User: The target is dynein light chain roadblock from Anaeramoeba flamelloides.

Target sequence: MTNNEFEIEKQNKESYQAIEVTLKRVSTQPGFVGLVAITEKGQIIKSTFEEQEEAEKYALYLSHFIKQASNTVDALKEGDEVSFLRMRTKREEILIIPGDKYTLIVISDPNRIKERKF

Starting minibinder: MSEEDSEEEKELLSLFFFLLRLMLIQAMLNGGDFDEAADSIGKVVELFKELDPAEKKEAIKRIVKLPISNEDASFDDVVEILKEVKRESESS

A model of the two together, with the target as the first chain:
Amino acid sequence: MTNNEFEIEKQNKESYQAIEVTLKRVSTQPGFVGLVAITEKGQIIKSTFEEQEEAEKYALYLSHFIKQASNTVDALKEGDEVSFLRMRTKREEILIIPGDKYTLIVISDPNRIKERKF
Amino acid sequence: MSEEDSEEEKELLSLFFFLLRLMLIQAMLNGGDFDEAADSIGKVVELFKELDPAEKKEAIKRIVKLPISNEDASFDDVVEILKEVKRESESS
Repeated sequence: MTNNEFEIEKQNKESYQAIEVTLKRVSTQPGFVGLVAITEKGQIIKSTFEEQEEAEKYALYLSHFIKQASNTVDALKEGDEVSFLRMRTKREEILIIPGDKYTLIVISDPNRIKERKF
Repeated sequence: MSEEDSEEEKELLSLFFFLLRLMLIQAMLNGGDFDEAADSIGKVVELFKELDPAEKKEAIKRIVKLPISNEDASFDDVVEILKEVKRESESS
């Protein structure tokens, strides 16, 4: 094992640790409901939902929505990409941050955030 | 060099950008302004792209330690690291 190979493996470990620490901080924010990270095909890589079926439902439907949004912006201006998607529904807010390999989906309850303004 | 080494370097970059997106979400959930958050990550990405491969690896090494050691780390801290790495290379 070369020093370069060892150093790269150590950096990946530290990157995973940083991700886990940051995810924990996100999950403790007021209004946070859940996070799921998915591949382009909608496979779940990471989820904070206690019920797997809930995470799978978000992944299934939102993966199709995200792909259609991507196709739309590219059709409007060739080569354009979605940076963020933020949707406010009657029940929740859905944040979508696409990435090259993974897309982050975060569900929050905006009413719980507003209650803290007192 | 093996294909495994190339794949680990690709994973390193993938994990780095995943971390940046998590930090963006954290900032937005803390009552952050949407336009300010988008500008901050855009600036980080632009500065990162200007780095050569060795500078990129050094910057990632420092940036991933930020959330581990400092729960209040921000994109300003990331920007300062990127600038410092660039300055250190140019003064060598």

All structures and binding outcomes here are computed, not measured.

What does K to T at position 61 of the binder do?

Expert: It ranks about the same and is not kept. In helix 3, K61 only grazes the target's Q11, whereas threonine hydrogen-bonds to it. Elsewhere, the binder's A38 loses contact with the target's F84.

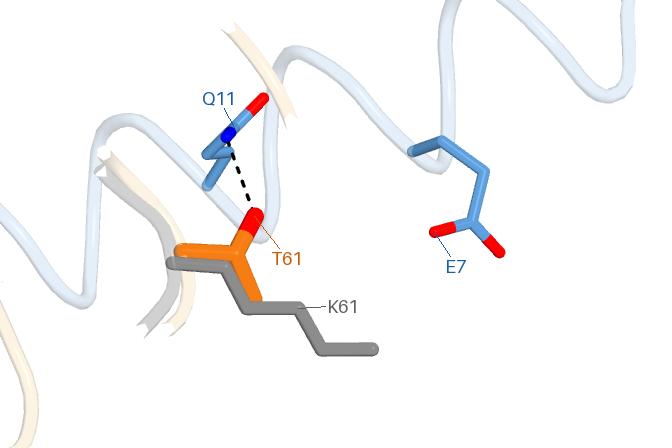
K to T at position 61 near target E7 and Q11, with the old side chain gray, the new one orange and target residues blue. The close-ups each come from a single predicted structure, whose polar contacts are dashed; the discussion ignores those that don't recur across predictions.

User: What about I to Y at position 68 with E to Y at position 71?

Expert: That design ranks far worse. Y68 keeps isoleucine's contacts with target Q17 and A18, adding V21 and a hydrogen bond to the Q17 backbone. Y71 stays against target R25. However, binder P67 and A38 lose contacts, so the rings may disturb the surrounding fit.

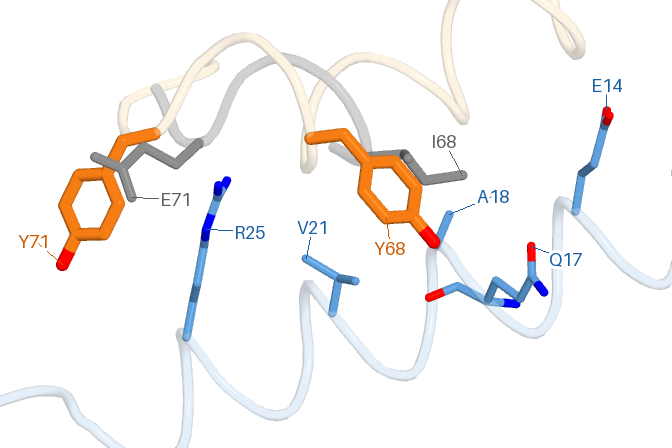
Tyrosines at positions 68 and 71, with target Q17, A18, V21 and R25.

User: And R to L at position 21?

Expert: This is predicted to be very damaging. Leucine in helix 1 still meets target I97 and L104 but cannot make arginine's hydrogen bond to the P98 backbone. That loss may contribute, though leucine's shape could also matter.

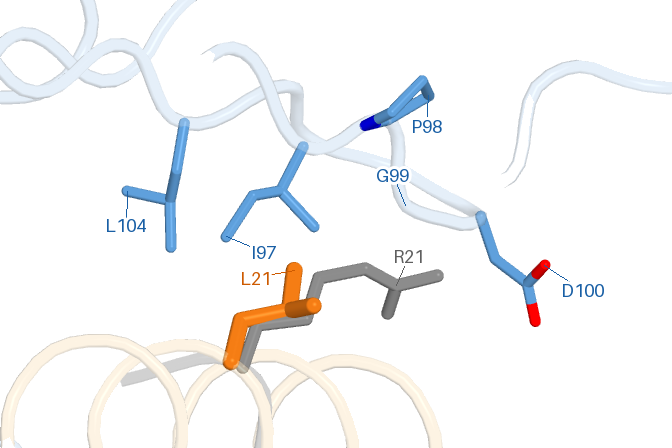
R to L at position 21, with target I97, P98 and L104.

User: How does L to K at position 24 fare?

Expert: It ranks worse. Both side chains touch target I97, but a charged lysine probably suits that hydrophobic neighbor less well.

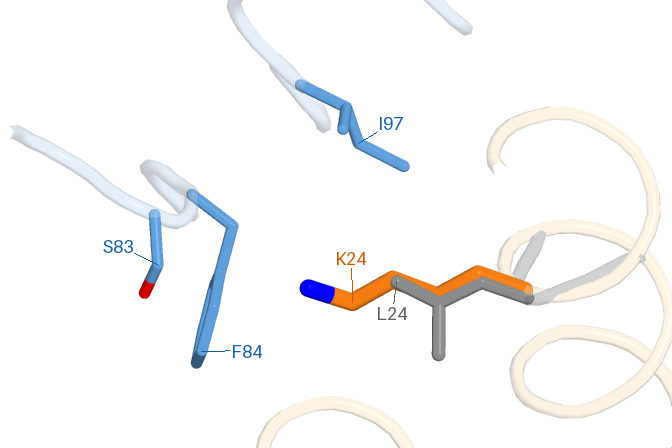
L to K at position 24, with target F84 and I97.

User: What happens with V to E at position 64?

Expert: The design ranks far worse. V64 in helix 3 rests against target E14 and S15, while the glutamate variant cannot be placed reliably. A longer, polar side chain may fit poorly here, and E14 could repel its charge.

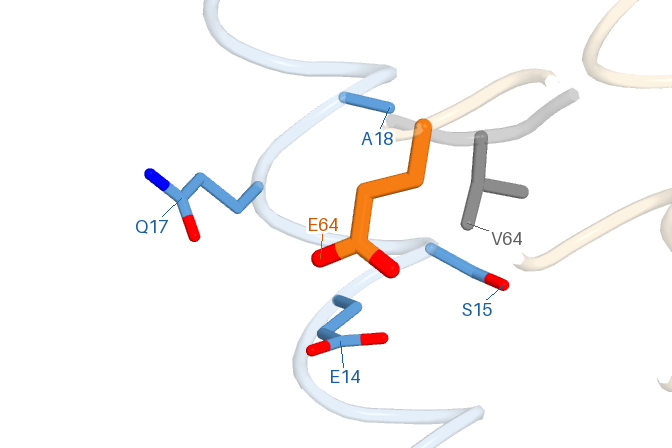
V to E at position 64, overlaid on the earlier design's pose near target E14 and S15.

User: What about F to Y at position 18 with I to K at position 60?

Expert: Together they are predicted to be very damaging. F18 nestles among target I19, A37, Y102 and L104, and I60 brushes Q11, but neither new residue holds a consistent contact. Burying a hydroxyl in that hydrophobic patch could be costly, though the lysine may share responsibility.

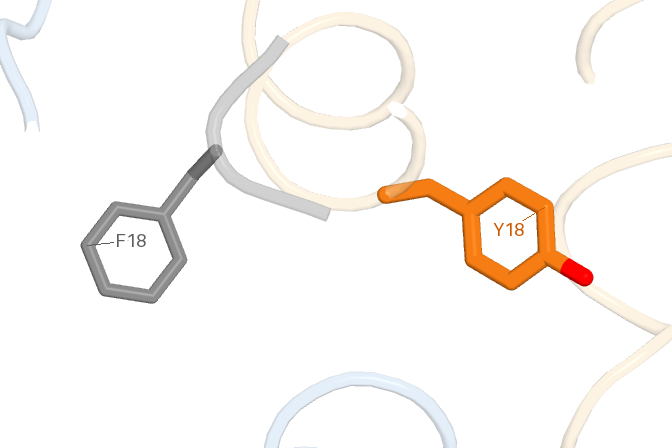
F to Y at position 18, with the old binder overlaid on the new pose and no target residue close enough to draw.

User: And L to W at position 22?

Expert: It ranks far worse. L22 fits among target I19, T22, L23 and L104. With tryptophan, no dependable binding arrangement emerges, suggesting that the space is too tight for it.

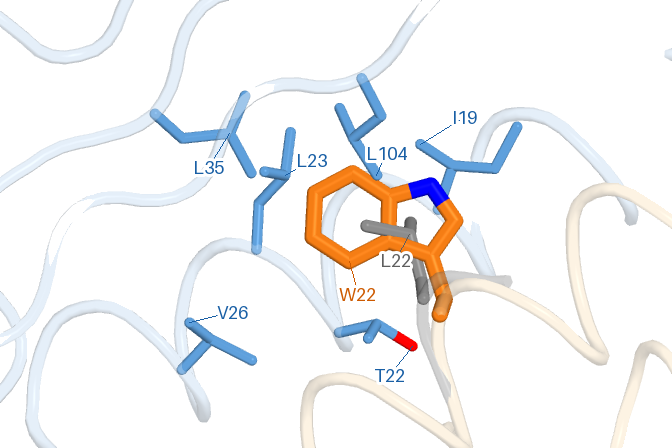
L to W at position 22, with target I19, T22, L23 and L104.

User: How about M to Q at position 23 with F to I at position 34?

Expert: This pair also ranks far worse. Position 23 trades a faint contact with target T22 for one with R25, and I34 in helix 2 still touches target F84. The binder shifts, gaining contacts along helix 3 but losing helix 1 contacts with target Q11 and Y16. Perhaps the phenylalanine ring helps seat it.

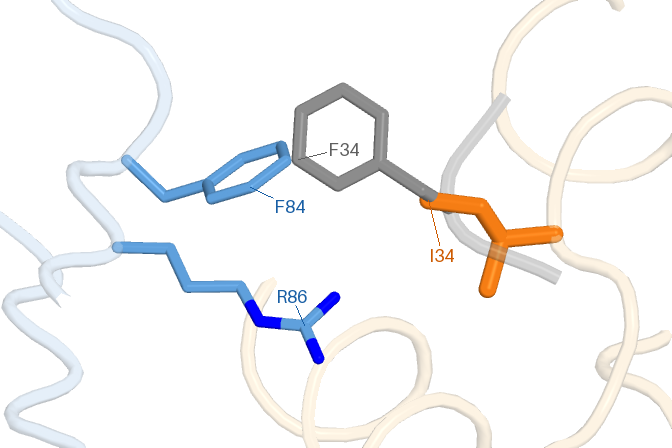
F to I at position 34, with target F84 and R86.

User: What do L to W at position 15 and V to Q at position 64 do?

Expert: They are predicted to be very damaging. L15 lies against target N12, S15, Y16 and I19, and V64 against E14 and S15. The variant's placement is uncertain, and either larger side chain could be crowding this target helix.

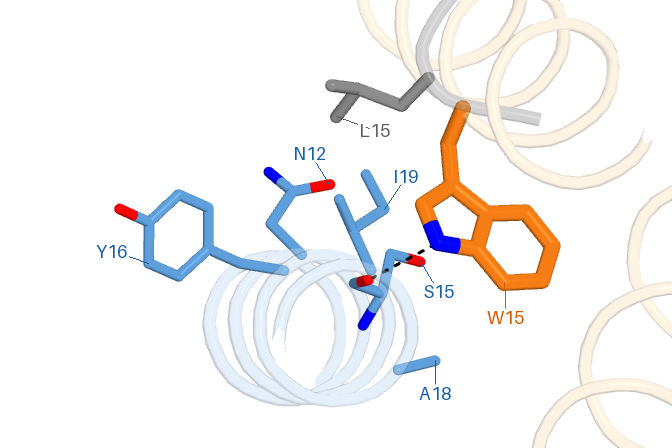
L to W at position 15, with target N12, S15, Y16 and I19.

User: And F to I at position 18 with L to Y at position 19?

Expert: These are predicted to be tolerated, with no clear gain, and are not kept. I18 retains target I19 and Y102 but loses A37 and L104. Y19 keeps target A18 and exchanges I19 for T22. Position 18 can apparently take a smaller hydrophobic residue, at least in this pairing.

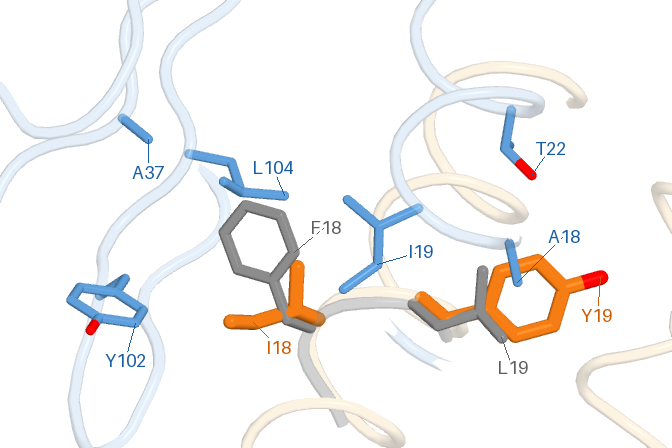
Isoleucine at position 18 and tyrosine at 19, with target A18, I19, T22 and Y102.

User: What about P to V at position 67 with E to P at position 71?

Expert: This ranks better and becomes the best design so far. V67 keeps proline's backbone hydrogen bond to target R25 but leaves A18, while P71 rests against R25 as glutamate did. Binder I68 gains a backbone hydrogen bond to R25, and V64 reaches A18. Moving the proline from helix 3 into the loop may position this backbone more favorably.

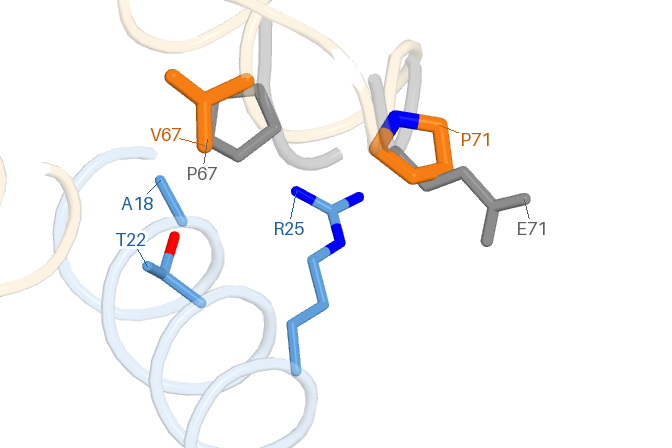
Valine at position 67 and proline at 71, with target A18, T22 and R25.

User: On that design, what about E to F at position 8 with P to W at position 71?

Expert: The result ranks worse. F8 adds target E5 to the existing I8 contact, and W71 still touches target R25. Binder I68 loses its backbone hydrogen bond to R25, which may matter, though neither replacement is tested alone.

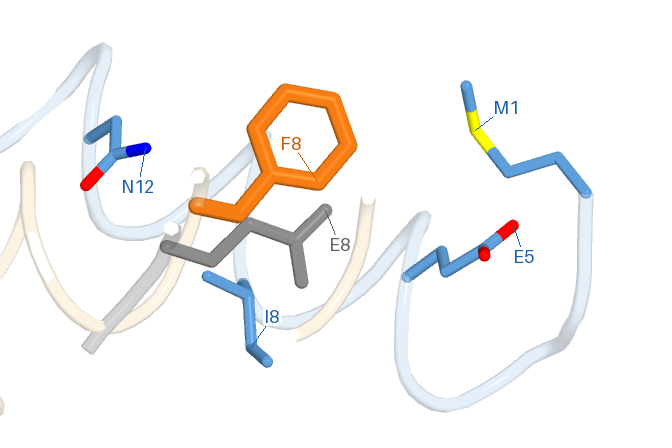
E to F at position 8, with target E5 and I8.

User: And R to V at position 21 with I to F at position 25?

Expert: The ranking is essentially unchanged, so neither is kept. V21 touches target I97 and L104, without the hydrogen bond to P98. F25 keeps target V26 and V106 but swaps I97 and L104 for F32 and S108. Binder E11 gains a salt bridge to target K101 and a hydrogen bond to Y102, possibly offsetting the losses.

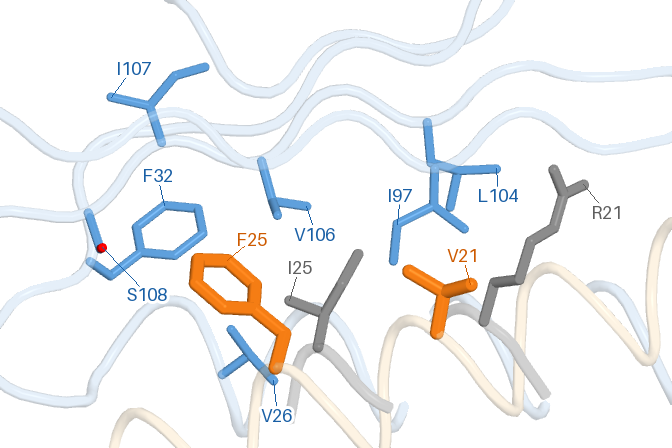
Valine at position 21 and phenylalanine at 25, with target V26, F32, I97 and V106.

User: What does G to S at position 31 do?

Expert: It is predicted to be advantageous, giving a new best design so far. G31 grazes target R116, and serine has no lasting target contact. Binder F34 gains target L95, while R21 loses its hydrogen bond to P98, so that bond appears dispensable. The contacts do not clearly explain the gain; serine may steady the end of helix 1.

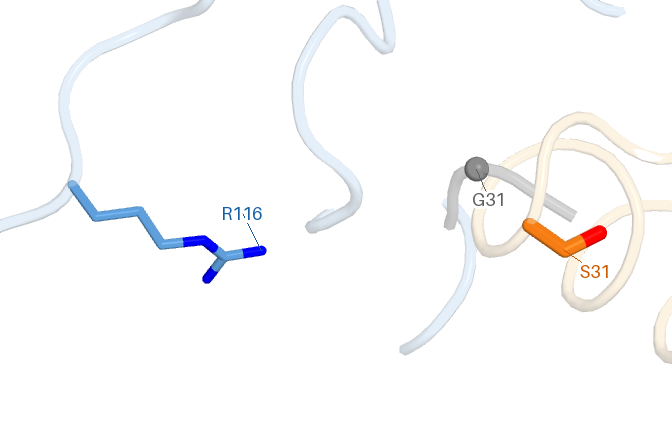
G to S at position 31, near target R116.

User: With that serine in place, what about R to L at position 21 and L to W at position 22?

Expert: The combination ranks far worse, as each replacement did alone. R21 touches target I97 and G99, and L22 touches I19, T22 and L104, but the variant has no reliable placement. Crowding by tryptophan is again a plausible contributor.

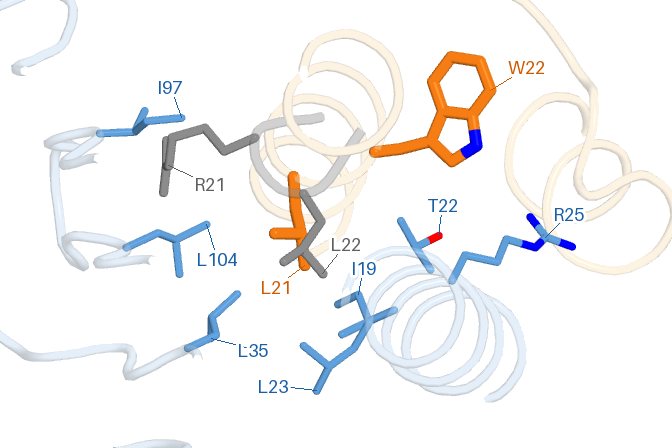
Leucine at position 21 and tryptophan at 22, overlaid on the earlier design's pose near target I19, T22, I97 and L104.

User: How about M to Q at position 23 with I to E at position 68?

Expert: This ranks level with the best design so far and is not kept. Q23, like methionine, only skims target T22. E68 loses target Q17 but retains A18 and the backbone hydrogen bond to R25. This hints that isoleucine at 34 caused the earlier drop with Q23, although the background differs.

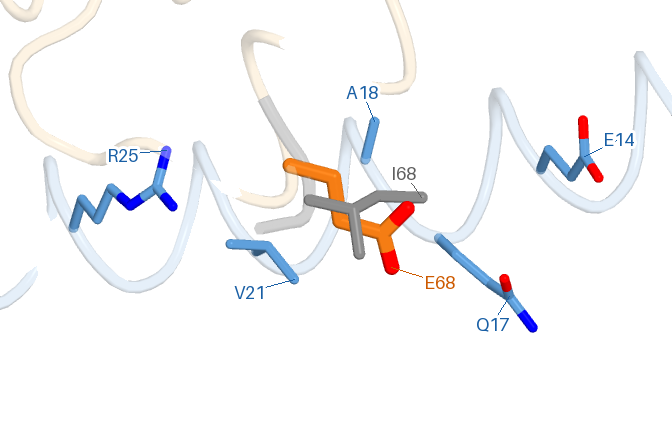
I to E at position 68, with target Q17, A18 and R25.

User: And N to Q at position 30 with I to L at position 68?

Expert: Both together are predicted to be tolerated, without improvement, and are not kept. The longer Q30 makes fuller contact with target Q29. L68 keeps target Q17 and A18 but loses the backbone hydrogen bond to R25, so that bond alone does not appear decisive.

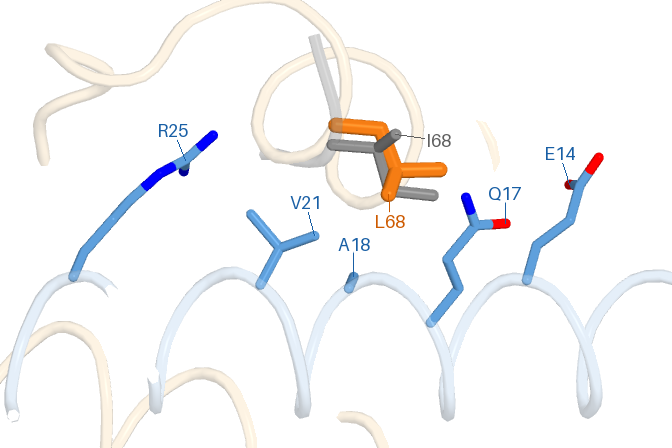
I to L at position 68, with target Q17, A18 and R25.

User: Which design is best overall, and what does this target want?

Expert: The best carries G to S at position 31, P to V at position 67 and E to P at position 71. It ranks far better than the start, with a confidently predicted interface.

Final sequence: MSEEDSEEEKELLSLFFFLLRLMLIQAMLNSGDFDEAADSIGKVVELFKELDPAEKKEAIKRIVKLVISNPDASFDDVVEILKEVKRESESS

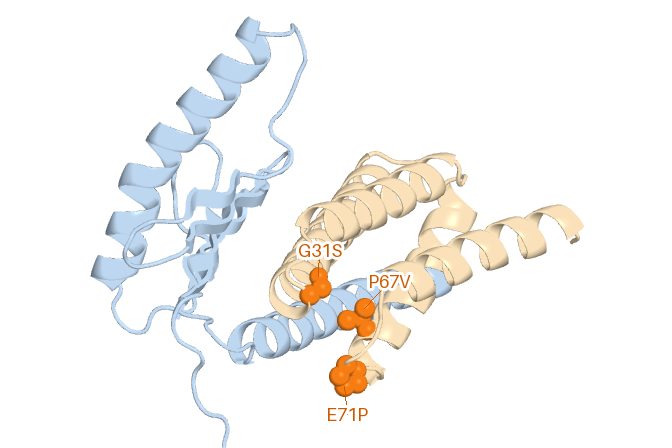
The final complex, with the target pale blue, the binder pale orange and side chains that differ from the start as orange spheres.

The predictions favor a hydrophobic face on binder helix 1, with L15, F18, L22, L24 and I25 covering the target's I19, V26, I97 and L104. Binder F34 lies against target F84 and L95, and a compact V64 against E14 and S15. Valine at 67 with proline at 71 suits the backbone approach to target R25, and serine is preferred to glycine at 31. Positions 23, 30, 61 and 68 accept some variation.

The predictions disfavor leucine at 21, tryptophan at 22, lysine at 24 and glutamate at 64. From paired replacements only, they also caution against tyrosine at 18, isoleucine at 34 and bulky rings at 15, 68 or 71.